Interviewer: The target is a carrier domain-containing protein from Streptomyces, possibly just one domain of it: MAAQPFEKLDKEELRRTLADVIDVDATEIEEATDFVEELQVDSLLLLELVVVLEKKYQVKFTEQEMRTARTFSQARALLERKLAVSA

The starting binder is a nanobody: EVQLVESGGGLVQPGGSLRLSCAASGFTISSNSMSWVRQAPGKGLEWIGRISKSGSTRYNPSLKSLVTISRDNSKNTLYLQMNSLRAEDTATYYCATRLRPPGQPPMVYWGQGTTVTVSS

In silico complex, binder last:
């Protein structure tokens, strides 16, 4: 099993959380959907995403990390890495 | 034409309260989520909170006890109630929304801001 605690990361809950913050339907967020180019995530949405995700998963992100995670699969991988370290 | 106009800023004493307004035109606020953001002098943007289409709210945990977001759909107006204000709450306050106009990609619209100064 990858170093991902079952109780700490739910893929569909993460999708719903991102969709709610970005204000799109969850179906618009697929593994390769580009948050910047397709959903036009900007610095406003990034501010909210950081606050929401840090609180929900009790992790910390750097600005560089948030800028490089441009797809759902990349955001999920970043979060999985953060949760593995903090465990 | 989409416009957001904040108002209600001004000078207030520490411990005071203030309600800011954001009058929206060119779209219906009840069909879109609306956000408040602030920027203190010389600082970056700080997300305050958001009200969803359904009327549910989410707040920055560091501000949750100090602020309340509401709206009046009949006036197409968003509000930010602030209580127990401190000097560090001095900032320009903006409302913002993300819209997808017909036949266009989603875009973020910002108001011009209203300035709140908390000073004794």
């Amino acid at each position: 099993m990858a170093a991902q605690p079952f109780e700490k990361l739910d893929k569909e809950e993460l999708r719903r959380t991102l969709a709610d913050v970005i204000d799109v339907d969850a179906t618009e967020i697929e593994e390769a959907t580009d948050f910047v180019e397709e959903l036009q995530v900007d610095s406003l949405l990034l501010l909210e995403l950081v606050v929401v995700l840090e609180k929900k998963y009790q992790v910390k992100f750097t600005e560089q990390e948030m800028r490089t995670a441009r797809t759902f699969s990349q955001a999920r991988a970043l979060l999985e890495r953060k949760l593995a370290v903090s465990a | 034409e989409v416009q957001l106009v904040e108002s209600g800023g001004g000078l207030v004493q520490p411990g005071g309260s203030l309600r800011l307004s954001c009058a929206a035109s060119g779209f219906t606020i009840s069909s879109n989520s609306m956000s408040w953001v602030r920027q203190a002098p010389g600082k970056g943007l700080e997300w305050i909170g958001r009200i969803s289409k359904s009327g549910s709210t989410r707040y920055n945990p560091s501000l949750k006890s100090l602020v309340t977001i509401s709206r009046d759909n009949s006036k197409n107006t968003l509000y930010l109630q602030m209580n127990s204000l401190r000097a560090e709450d001095t900032a320009t306050y903006y409302c913002a929304t993300r819209l997808r106009p017909p036949g266009q990609p989603p875009m973020v619209y910002w108001g011009q801001g209203t300035t709140v100064t908390v000073s004794s």

Numbering runs sequentially along each chain. Where do the two meet?

Designer: The site includes the target's acidic D20, D23, D42 and E48, polar Q40, and hydrophobic L44, L47 and V51. The binder's CDR2 loop faces D20 and E48, its CDR3 meets the loop carrying Q40 and D42, and its framework covers the hydrophobic residues. Every structure and outcome here is a computed prediction, with no laboratory measurement behind it.

Interviewer: What does the binder mutation R58L do?

Designer: R58, in CDR2, forms salt bridges with target D20 and E48. The design ranks lower. It has no reliable pose, but leucine cannot pair with acids, which is the likely cost.

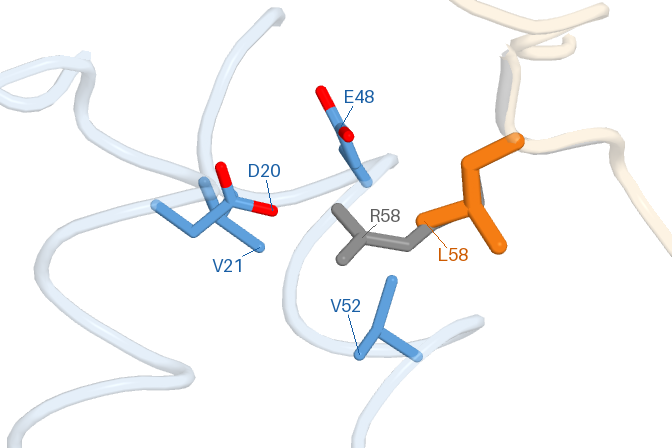
R58L overlaid on the parent's pose near target D20 and E48, with the old side chain gray, the new one orange and target residues blue. Only one of the repeated predictions is pictured each time, with dashes for its possible hydrogen bonds; some don't hold up in repeat predictions, and the text doesn't count them.

Interviewer: And R98W, in CDR3?

Designer: R98 hydrogen-bonds to the backbone of target L39 and Q40 and rests against Q40. With tryptophan, the design is predicted to bind worse. Its placement is uncertain, though a rigid ring probably cannot reproduce arginine's bonds to that loop.

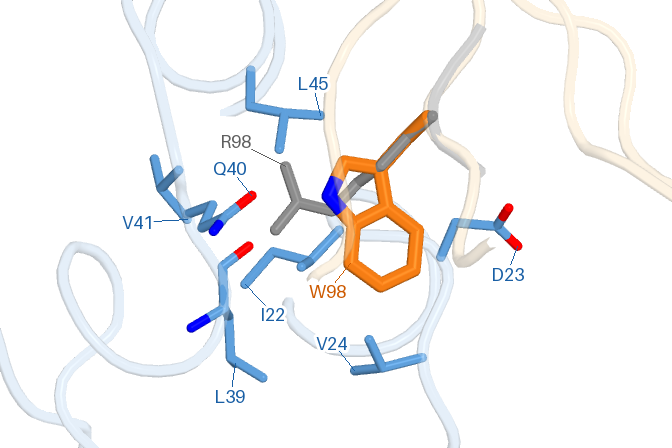
R98W overlaid on the parent's pose near target L39 and Q40.

Interviewer: What about S35I?

Designer: S35, in CDR1, only grazes target E48. The ranking is about the same. Isoleucine lies against target L44 without evident benefit, so the mutation is not kept.

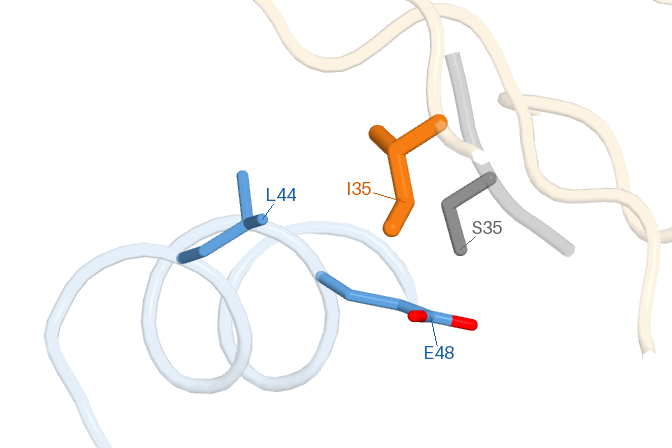
S35I beside target L44 and E48.

Interviewer: How does R50Y fare?

Designer: R50, in CDR2, presses against target D20 and E48 and forms salt bridges with both. Tyrosine ranks lower. No dependable pose emerges, but bulk presumably cannot replace positive charge here.

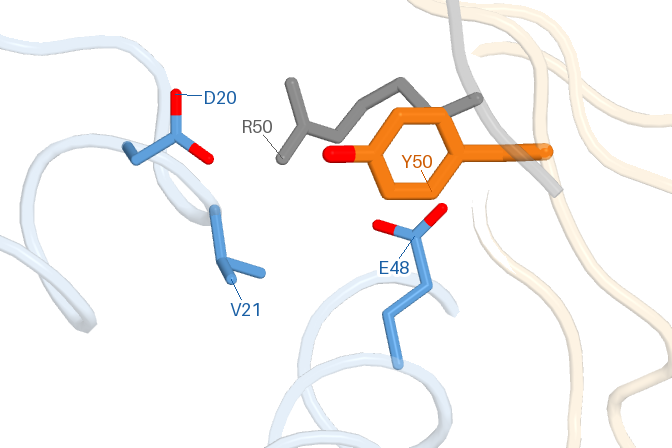
R50Y near target D20, V21 and E48.

Interviewer: What happens with A96I?

Designer: A96, at the base of CDR3, lightly brushes target L44. This design ranks lower. Isoleucine does pack against L44, so the contacts leave the decline unexplained.

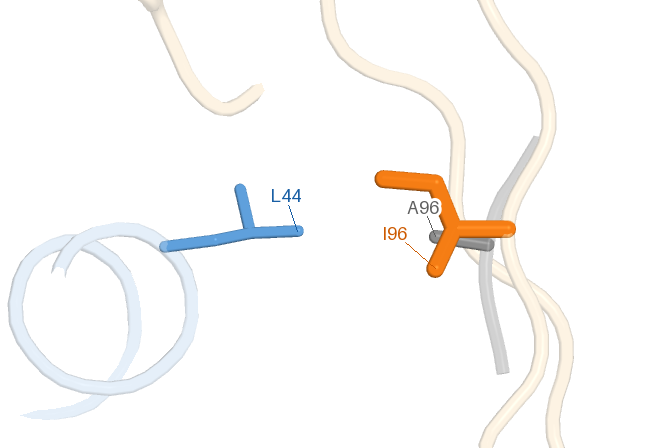
A96I beside target L44.

Interviewer: And M107P?

Designer: M107, in CDR3, has marginal contact with target Q40. The design ranks level with the parent sequence and is not kept. Proline makes no lasting contact, while binder R98 gains packing against target D42. The methionine seems to contribute little.

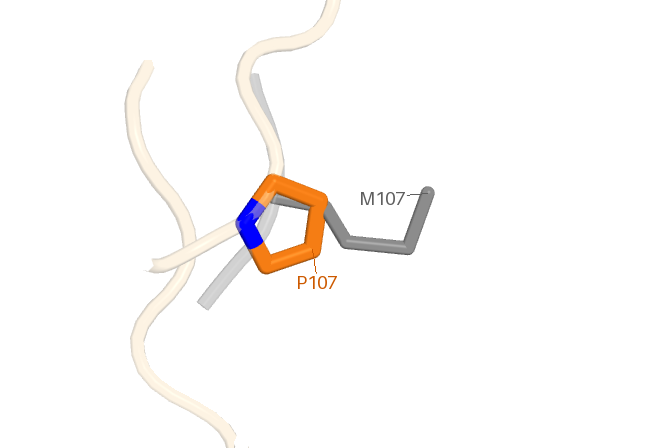
M107P, with the old binder overlaid on the new pose and no target residue close enough to draw.

Interviewer: What does R58D give?

Designer: It replaces the arginine that pairs with target D20 and E48, and predicted binding is worse. The pose is unresolved, but aspartate would probably repel both acids.

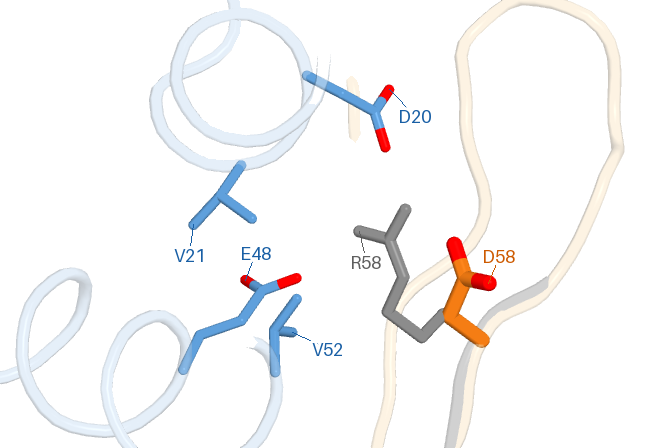
R58D overlaid on the parent's pose near target D20 and E48.

Interviewer: How about R50S/R98F together?

Designer: R50 pairs with target D20 and E48, and R98 bonds to the target backbone at L39 and Q40. The design ranks far lower and has no trustworthy pose. Losing polar anchors in both loops is a plausible cause, though neither mutation's share can be separated.

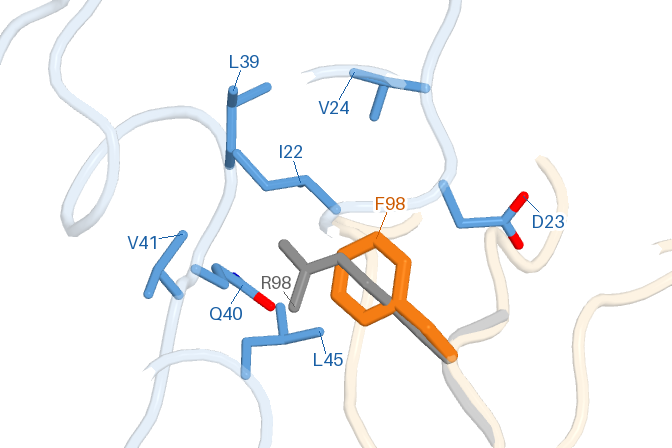
R98F overlaid on the parent's pose near target L39 and Q40.

Interviewer: And R58M/M107S?

Designer: R58 bridges target D20 and E48, while M107 skims target Q40. The pair ranks lower, leaving the start as the parent sequence. M58 only just reaches E48, and S107 has no stable contact. The missing salt bridges likely matter, but this design cannot isolate them.

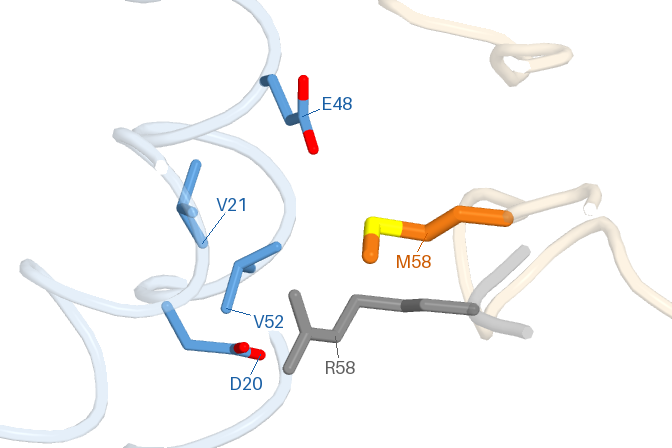
R58M near target D20, V21 and E48.

Interviewer: What about S52R?

Designer: S52, in CDR2, makes no consistent contact with the target. The design ranks higher and becomes the parent sequence. R52 forms a salt bridge with target D20, apparently because its long, positive side chain spans a gap that serine cannot.

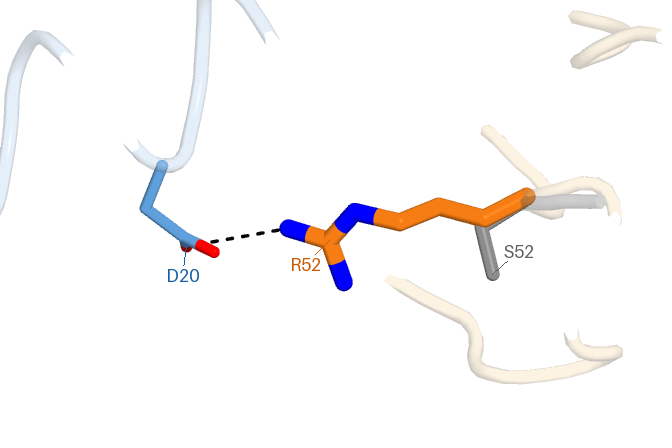
S52R beside target D20, with the old binder overlaid on the new pose.

Interviewer: How does S54D compare with that parent sequence?

Designer: S54, also in CDR2, has no regular partner on the target. The ranking is essentially unchanged, and serine stays. Aspartate finds no partner either, which may be why its charge is tolerated.

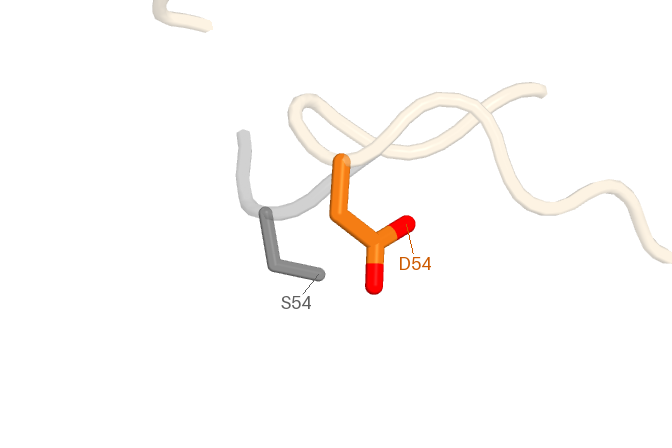
S54D, with no target residue close enough to draw.

Interviewer: What happens with T57I/P106L?

Designer: T57, in CDR2, has no sustained target contact, and P106, in CDR3, lies against target Q40. The design is predicted to bind better, so both mutations join S52R in the parent sequence. I57 still lacks a partner, L106 keeps the Q40 contact, and binder R50 gains a salt bridge with target D23. The loops may settle differently, but neither mutation can take the credit alone.

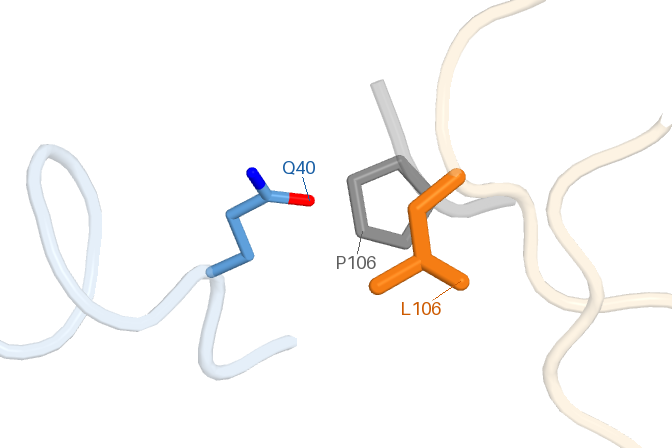
P106L beside target Q40.

Interviewer: What does R58L do in this background?

Designer: R58 still pairs with target D20 and E48. The design ranks far lower. Leucine rests on target V21, while binder R50 loses its bridge to target D23 and binder A96 its packing on target L44. Binder S35 and W47 gain hydrogen bonds to E48, and W47 meets target V52, but these apparently cannot replace the charge pairs.

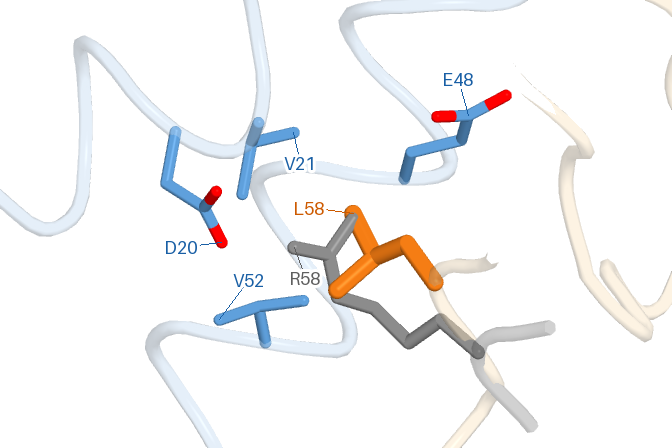
R58L near target D20, V21, E48 and V52.

Interviewer: And R58L/R100Q?

Designer: R58 holds those same acids, and R100, in CDR3, hydrogen-bonds to target Q40. Predicted binding is far worse. L58 sits against target V21, and Q100 has no steady partner. The binder's S35 and W47 hydrogen bonds appear again, as do the losses at R50 and A96. Since R58L alone gives a large drop, the effect of R100Q is unclear.

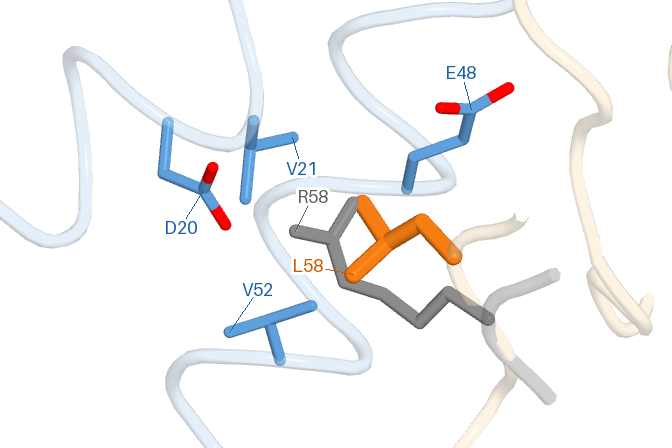
R58L, from the paired mutations, near target D20, V21 and E48.

Interviewer: What about R58M alone?

Designer: Methionine takes the place of the arginine bridging target D20 and E48, and the design ranks far lower. M58 contacts target V21. Binder R50 loses its bridge to target D23 and its packing on E48, and binder V37 parts from target L47. Length and flexibility without charge seem insufficient.

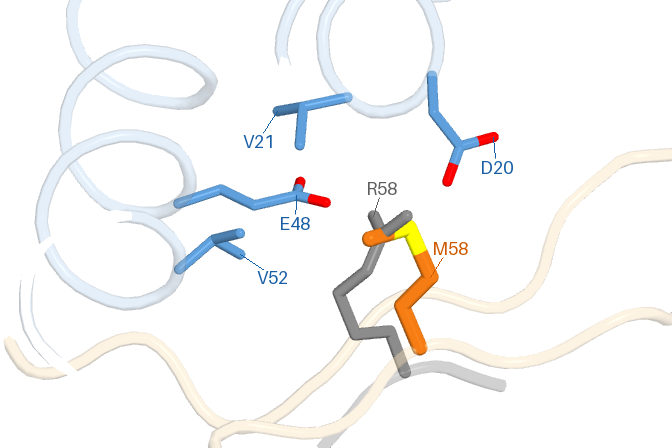
R58M near target D20, V21 and E48.

Interviewer: How does I57V/R58M fare?

Designer: I57 has no stable target contact, whereas R58 pairs with target D20 and E48. This design ranks far lower. V57 also lacks a partner, and M58 leans on target V21. Binder S35 and W47 gain hydrogen bonds to E48, and W47 reaches target V52. However, binder R50 and R52 lose their bridges to target D23, and R52 its bond to the D20 backbone. R58 may help hold its neighbours in place, though I57V could contribute.

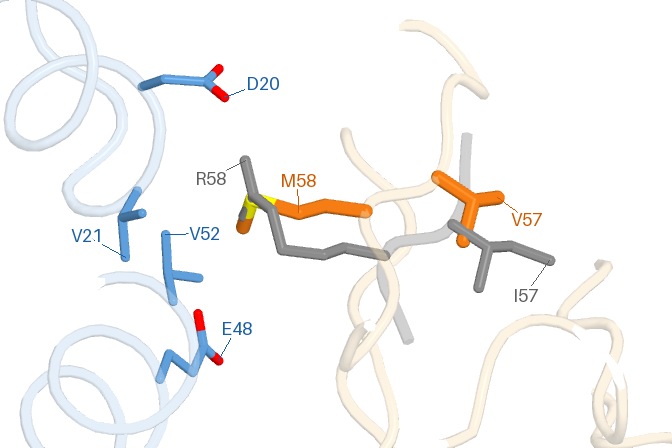
I57V/R58M with target D20, V21, E48 and V52.

Interviewer: And R58M/M107S on the current parent sequence?

Designer: R58 bridges target D20 and E48, and M107 now has no consistent contact. The design is predicted to bind far worse. M58 merely grazes target D20, V21 and E48, and S107 finds no partner. Binder R50 and R52 lose their bridges to target D23, and binder V37 leaves target L47. The lost charge is again the likely cause, given R58M alone.

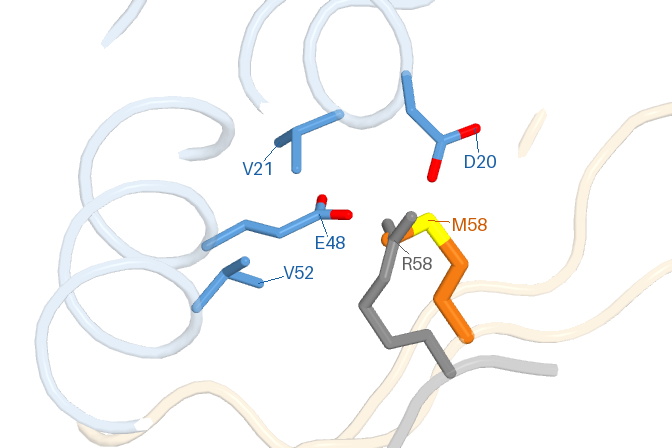
R58M, from the paired mutations, near target D20, V21 and E48.

Interviewer: Which design ranks highest overall?

Designer: S52R/T57I/P106L, which ranks far higher than the start and has a moderately confident predicted interface. Its sequence is: EVQLVESGGGLVQPGGSLRLSCAASGFTISSNSMSWVRQAPGKGLEWIGRIRKSGSIRYNPSLKSLVTISRDNSKNTLYLQMNSLRAEDTATYYCATRLRPPGQPLMVYWGQGTTVTVSS

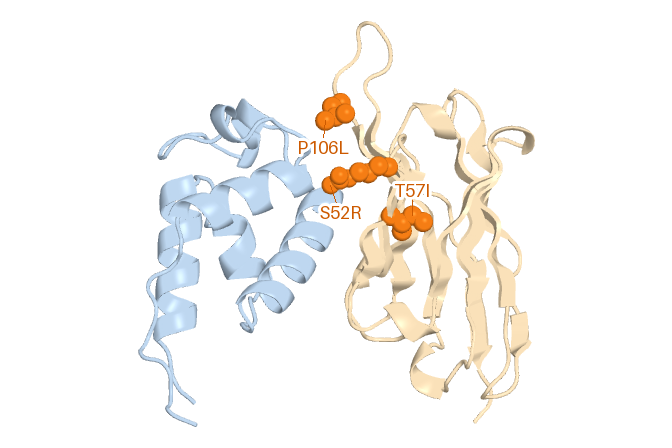
The final complex, with the target pale blue, the binder pale orange and the S52R/T57I/P106L side chains as orange spheres.

Interviewer: So what does this target want from a binder?

Designer: The predictions favor positive charge facing its acidic cluster. Binder R50 pairs with target D23 and E48, binder R52 with target D20 and D23, and binder R58 with target D20 and E48.

They also favor keeping binder R98, which bonds to the target's Q40 backbone and pairs with its D42. Binder R100 and L106 meet Q40 too, although L106 is favored only in combination with I57.

The binder's hydrophobic V37, L45, W47, V108 and W110 cover the target's helical patch of L44, L47 and V51. That chemistry fits, but no mutation tests those positions.

The predictions argue against neutral or acidic replacements for binder R58, aromatic replacements for R50 or R98, and enlarging A96 to isoleucine. Extra hydrophobic contact brings no predicted gain by itself in these designs, and it appears a poor trade for a salt bridge.